# Fitting a nanobody to a helix and loop of a YCII-related protein

The surface this nanobody covers is mainly one helical face, where alanines, valines and a proline lie among charged residues, together with a neighbouring strand and loop. It belongs to a YCII-related domain-containing protein from Cyanophyceae.

Target sequence: MAWFVKLEEGIVTKARFDAVVPEHLAWLAQLERQGHRPVSGYWADRRGCNGDGAGGMLLFWADSWEEADALVRQDPLIRHGCVRWTLHAWTTVFGSPGAH

Starting nanobody: QVQLVESGGGLVQPGGSLRLSCAASGFAFSKYVMSWVRQAPGEGFEWVSSISDGGTTFDGDSAKGRFTTSRDDAKNTLYLQMSNLQPEDTGVYYCATARIPPYHPLTVSWGQGTQVTVSS

Structure prediction before any mutation:
Amino acid sequence: MAWFVKLEEGIVTKARFDAVVPEHLAWLAQLERQGHRPVSGYWADRRGCNGDGAGGMLLFWADSWEEADALVRQDPLIRHGCVRWTLHAWTTVFGSPGAH
Amino acid sequence: QVQLVESGGGLVQPGGSLRLSCAASGFAFSKYVMSWVRQAPGEGFEWVSSISDGGTTFDGDSAKGRFTTSRDDAKNTLYLQMSNLQPEDTGVYYCATARIPPYHPLTVSWGQGTQVTVSS
């Protein structure tokens, strides 16, 4: 069991990316209901975006690498080809993810 | 306040057609990508199709060849023409939009949905 980080960059037009965002947020709500404690955001200054779409980060809890990999591959932004991405097991050094 | 109100759902037989509408208010409708998303009973949400502010459509796998999305910016209305409906198309259909400003939280708005039932 660990925290995992998915880093992503949009690789499609903003319109194409924005079309998928409602389903993406619904998927995040599903992760929360399943107990994966997702914390998601996008770069406010749009740094790290190589296309017209947004870049960002998802932090979540999963039992294993295999579970984490399977979960992120269900992300609509990934399924519909809207982002390039990397997945990392993340060890906390300081603080806790989410609100106090 | 943003409102999205879907209508036009109903009961149809397999192979039938329906036209859904979504009346929008409370935001600059013509500036945003509008999306149709559906949810079958006991399942997650599935993106159906979208149309950009420039009139370009993007279709999910389920919509290709069967569904046509259009918009009327003068009437602030989004449309989904569905044809050759099958039982697998049964679900609640939602109109949705994401507004993603720099340096501010994104806002996603959803309608209440309209029920589509495809049954023999």

Residues are numbered sequentially along each chain, without an antibody numbering scheme. All structures and binding effects here are computed, and however plausible, none has been measured.

At the start, binder V33, S35, W47, S50 and F58 gather around target A15 to A19. The binder's third recognition loop, CDR3, covers target V21, P22 and L25 and reaches on to Y42, A44 and D45. Each variant is made from, and compared with, the working design, meaning the best one so far.

## CDR3 and the helical face

What happens with A98→F + P101→M + Y103→I in the binder?

Result: The variant is expected to be a much weaker binder. A98 originally rests against target V21 and P22, P101 makes a backbone hydrogen bond to Y42, and Y103 lies against A44 and D45. The variant has no reliable pose. Phenylalanine may crowd the space that alanine fills, but any of the three changes could be responsible.

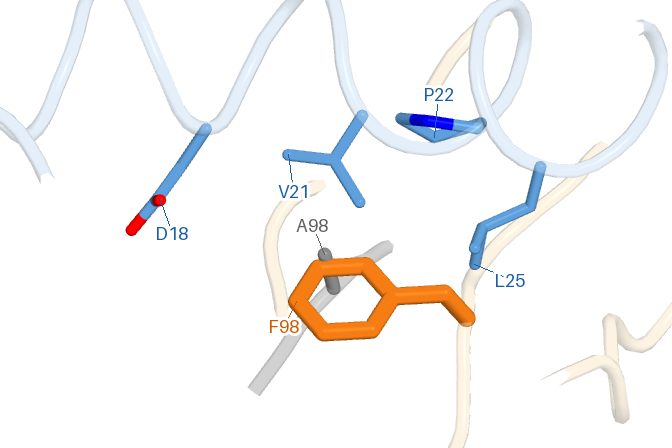
Binder A98→F near target V21, P22 and L25, with the old side chain gray, the new one orange and target residues blue. Dashes in these pictures mark polar contacts in a single prediction; the text follows the consensus of the predictions, so the two can differ.

How does the binder fare with S52→Y + L106→I?

Result: A much weaker binder is expected, and its placement is uncertain. S52 only grazes target A15, while L106 nestles against L25 and Y42 and hydrogen-bonds to Y42 through its backbone. Tyrosine adds considerable bulk and isoleucine branches closer to the backbone, so either could disturb the fit.

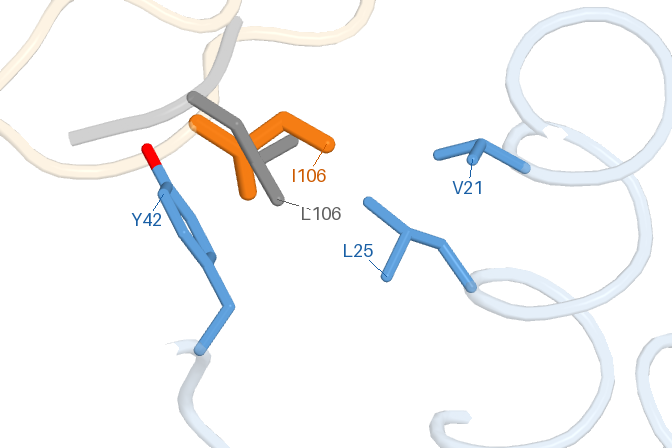
Binder L106→I near target V21, L25 and Y42, with the variant laid onto the earlier pose.

What about two aromatic side chains, S35→Y + P101→W?

Result: This pair is also expected to make a much weaker binder. In the working design, S35 hydrogen-bonds to the backbone of target A19, and the backbone of P101 bonds to Y42. No dependable pose emerges for the variant. The rings may not fit, and removing proline may loosen CDR3.

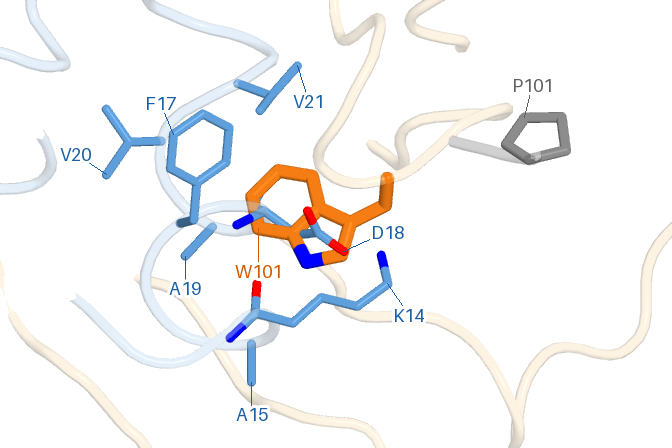
Binder P101→W near target K14, F17 and D18, with the variant laid onto the earlier pose.

## CDR2 and the alanines of the helix

What does G54→E do in the binder's CDR2?

Result: The variant is expected to be a stronger binder, and it becomes the working design. Neither glycine nor glutamate keeps steady contact with the target, so the contacts do not explain the gain. An effect on loop shape or overall charge is possible.

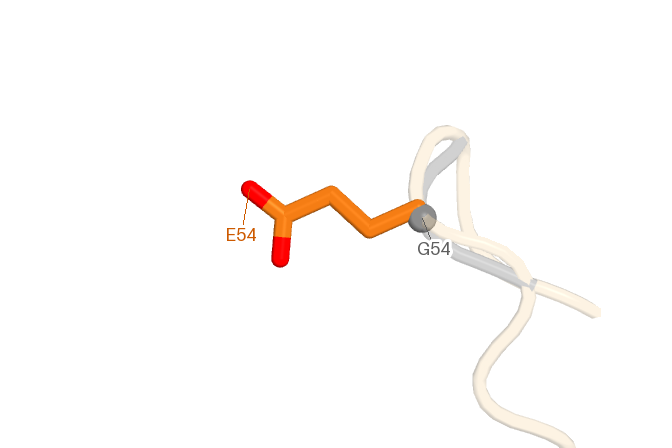
Binder G54→E, with no target residue close enough to be drawn.

How does the interface respond to one added hydroxyl, F58→Y?

Result: A weaker binder is expected. Both rings lie against target A15 and R16, so no lost contact accounts for the difference. The hydroxyl may be costly to accommodate without a good hydrogen-bonding partner. F58 stays.

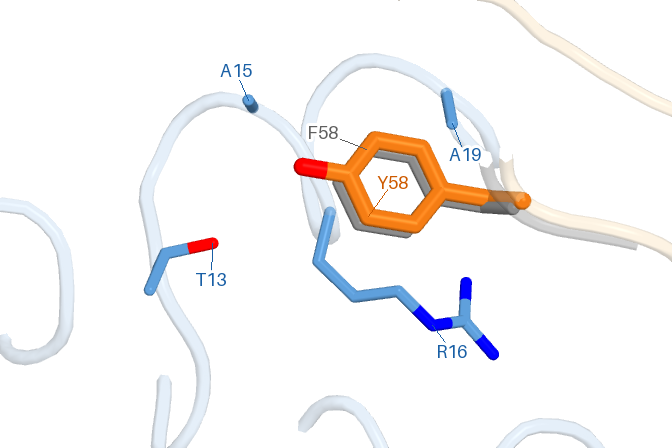
Binder F58→Y near target T13, A15, R16 and A19.

What follows from trimming two side chains, S35→A + P105→G?

Result: The trimmed variant is expected to be a much weaker binder, and it cannot be placed with confidence. Alanine lacks the hydroxyl that S35 offers to the backbone of target A19. P105 only brushes Y42, but its rigid ring may hold CDR3 in a shape that flexible glycine does not.

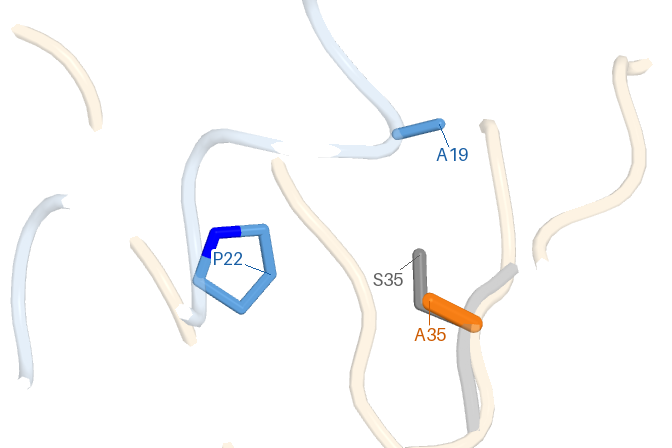
Binder S35→A near target A19 and P22, with the variant laid onto the earlier pose.

Where does S50→T + F58→S + V108→T lead?

Result: It leads to what is expected to be a much weaker binder, without a trustworthy pose. Beforehand, S50 touches target A19, F58 covers A15 and R16, and V108 meets P22 and L25. Losing the ring and putting a hydroxyl beside a nonpolar patch could each hurt, though they are not tested apart.

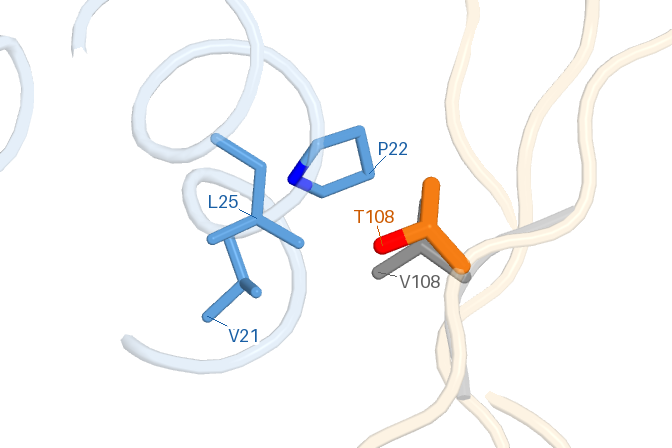
Binder V108→T near target V21, P22 and L25, with the variant laid onto the earlier pose.

And S50→A + S52→T + P105→T?

Result: This variant is expected to be a weaker binder. A50 still touches target A19, T52 sits more fully against A15 than serine does, and T105 grazes Y42 as proline does. Meanwhile, binder F58 loses target A15 and binder V33 loses D18. The new contact may come at the expense of its neighbours.

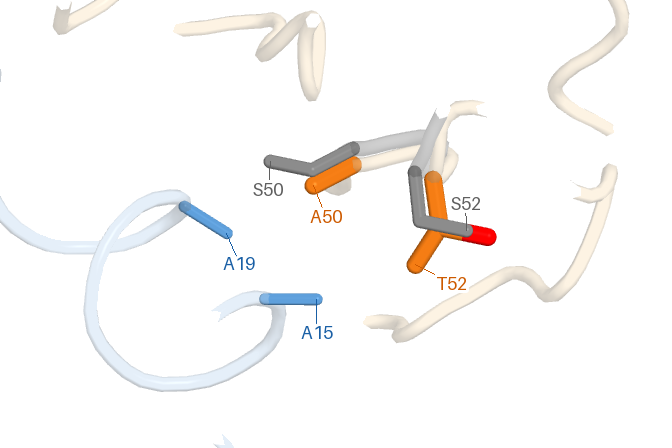
Binder S50→A + S52→T near target A15 and A19.

## The tip of CDR3 and its surroundings

What comes of altering the charge of CDR3 with R99→D + H104→K?

Result: A stronger binder is expected, and both changes join the working design. R99 has no steady partner, whereas D99 forms a salt bridge with target K14, despite lying near the like-charged D18. K104 keeps the backbone hydrogen bond to Y42. Binder I100 gains contact with target F17 and A54, while binder V33 loses A15 and V108 loses P22. The salt bridge is a plausible source of the gain, although K104 may contribute.

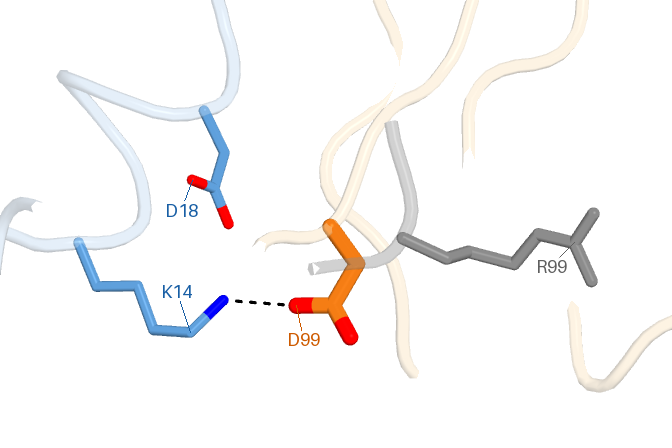
Binder R99→D near target K14 and D18.

How does K31→L + Y103→G compare?

Result: The variant is expected to be a much weaker binder. Binder position 31 makes no steady contact with either side chain. G103 keeps the backbone-to-backbone hydrogen bond with target A44, but the tyrosine's packing against A44 and D45 is gone. Binder V33 also trades target D18 for A15, and W47 gains contact with A19. The ring may matter in its own right, though K31→L could share the blame.

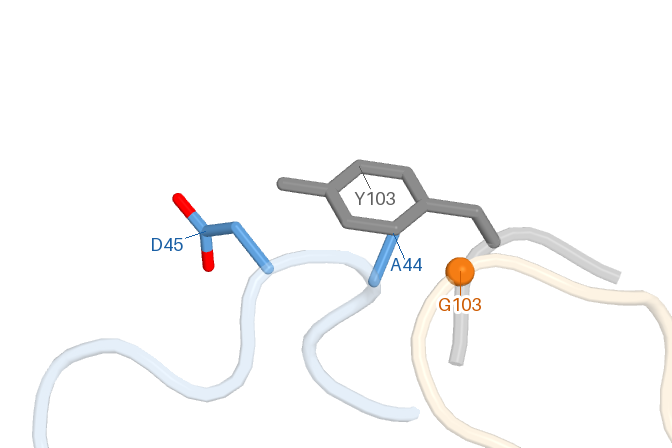
Binder Y103→G near target A44 and D45.

What if the glycine comes with a charge reversal, D99→K + Y103→G?

Result: Here a weaker binder is expected. K99 cannot form the salt bridge with target K14, and neither it nor G103 holds a steady contact. Binder A98 loses target P22, and I100 loses F17 and A54. Binder V33 and W47 gain contacts with A15 and A19, respectively, but these apparently do not offset the looser CDR3.

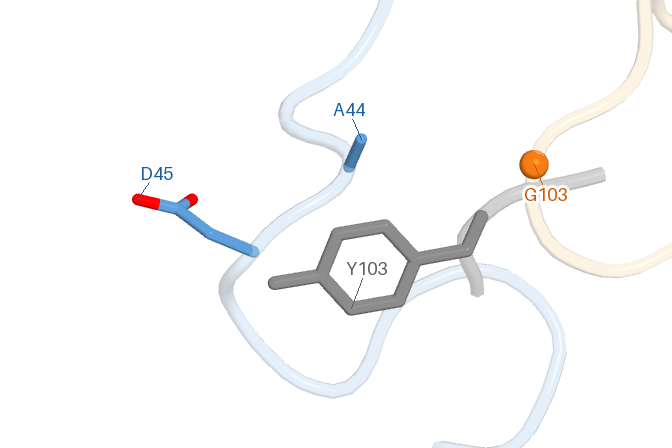
Binder Y103→G, from the variant with D99→K, near target A44 and D45.

What is the effect of V33→K + Y103→I?

Result: The variant is expected to be a much weaker binder, with no well-defined pose. Binder V33 sits against target D18 and A19. Lysine might seem a natural partner for the aspartate, but it may be too long for this spot. Isoleucine also removes the ring that lies against target A44 and D45, so the cause remains open.

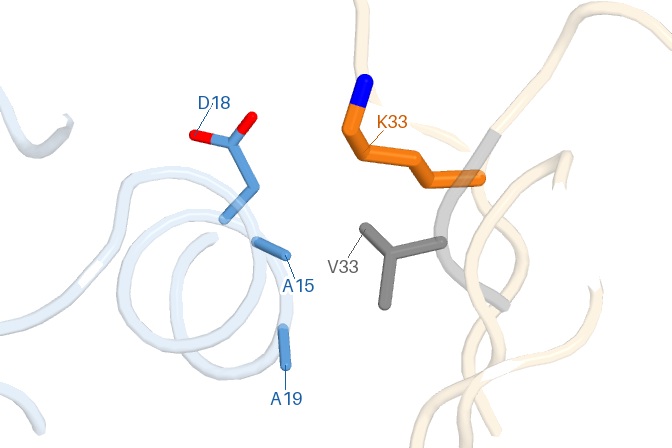
Binder V33→K near target A15, D18 and A19.

How do things stand with K31→L + T57→I + Y103→G?

Result: Once more, a much weaker binder is expected. Binder L31 just grazes target R33, and position 57 stays clear of the target before and after. G103 loses both the packing and the hydrogen bond of Y103. Binder P101 no longer bonds to target Y42, and binder V33 loses D18. The tip of CDR3 seems less well anchored.

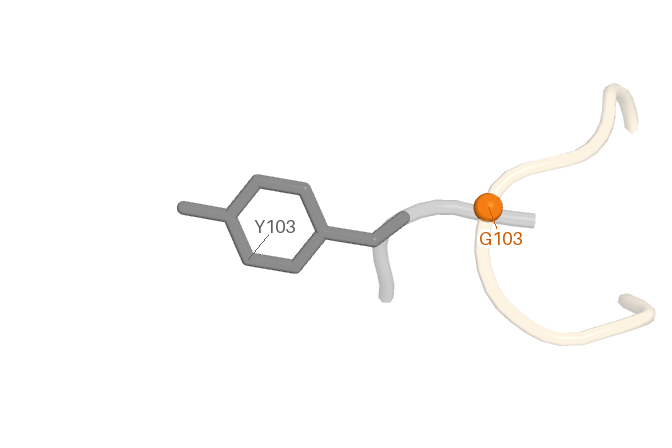
Binder Y103→G, with the old binder laid onto the new pose and no target residue close enough to be drawn.

What about F58→Y + I100→E + Y103→W?

Result: These changes are expected to give a much weaker binder, whose position on the target is unresolved. Binder I100 lies among target F17, V21, Y42 and A54, a largely nonpolar setting where a charge would probably be costly. Tryptophan enlarges the ring beside target A44 and D45, and F58→Y, beside A15 and R16, is already predicted to be unfavorable alone.

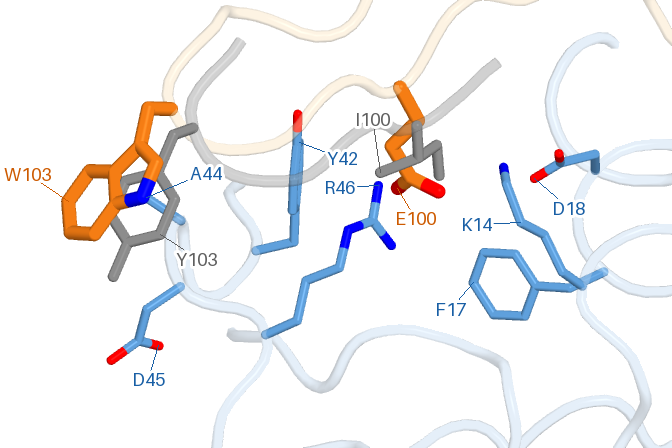
Binder I100→E + Y103→W near target F17, Y42, A44 and D45.

## The flanks of the interface

What does T57→I + L106→M + T107→F bring?

Result: The variant is expected to be a stronger binder, and all three changes are carried forward. M106 keeps leucine's contact with target L25, though not its backbone hydrogen bond to Y42. Positions 57 and 107 have no steady target contact before or after. Binder V33 trades target D18 for A15, I100 loses A54, and P101 loses its bond to Y42. These contacts do not explain the gain, and no single change can be credited.

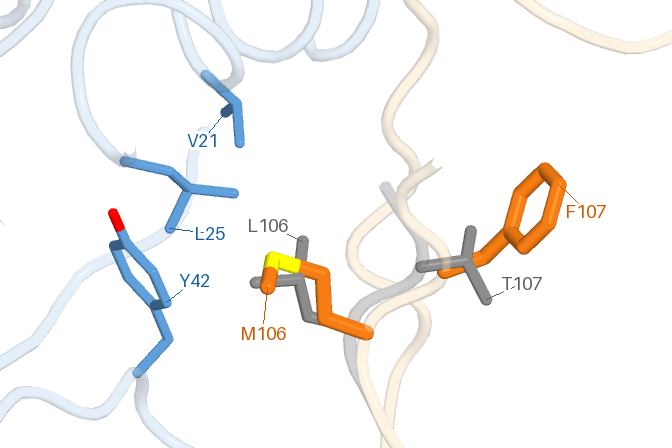
Binder L106→M + T107→F near target V21, L25 and Y42.

In this new setting, what does F58→Y do?

Result: It is again expected to make a weaker binder. The pose changes, and Y58 has no steady contact where F58 covers target A15 and R16. Both tests of this change alone favor the ring without its hydroxyl.

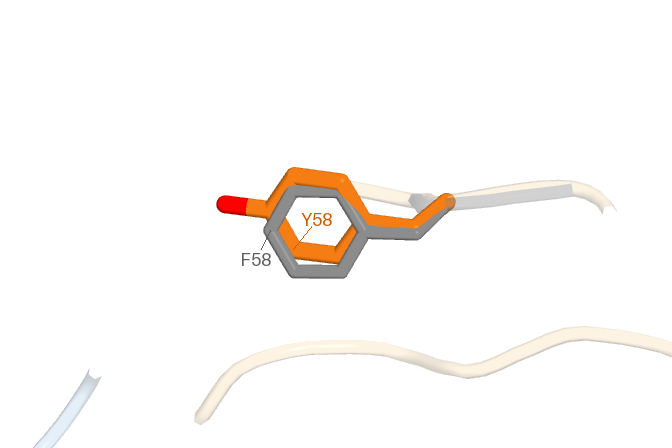
Binder F58→Y, with the old binder laid onto the new pose and no target residue close enough to be drawn.

## The whole interface

The best design carries G54→E + T57→I + R99→D + H104→K + L106→M + T107→F. It is expected to be a much stronger binder than the starting nanobody, and its interface is modelled with confidence.

Final nanobody: QVQLVESGGGLVQPGGSLRLSCAASGFAFSKYVMSWVRQAPGEGFEWVSSISDEGTIFDGDSAKGRFTTSRDDAKNTLYLQMSNLQPEDTGVYYCATADIPPYKPMFVSWGQGTQVTVSS

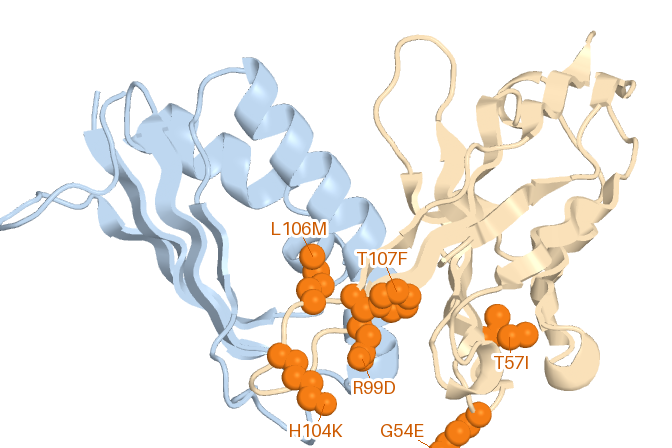
The final complex, with the target pale blue, the binder pale orange and side chains that differ from the start as orange spheres.

Along the helix, the predictions favor compact binder residues at V33, S35 and S50 around target A19, with the S35 hydroxyl bonding to its backbone. Aromatic side chains border this patch: F58 on target A15 and R16, and W47 on R16, V20, E23 and H80. Small A96 and A98 cover target P22, while nonpolar M106 and V108 cover L25.

Toward the strand and loop, the favored design pairs acidic D99 with target K14. Its nonpolar I100 lies against target V21, Y42 and R46, and joins P102 in contacting R46. Y103 supplies both a ring against target A44 and D45 and a backbone bond to A44. Glutamate at binder position 54 is favored without any steady contact.

The clearest thing to avoid is tyrosine at binder position 58. The predictions also lean against replacing Y103 or the prolines at 101 and 105, adding bulk at 33, 35 or 98, and putting a charge at 100, though these changes appear only in combination with others.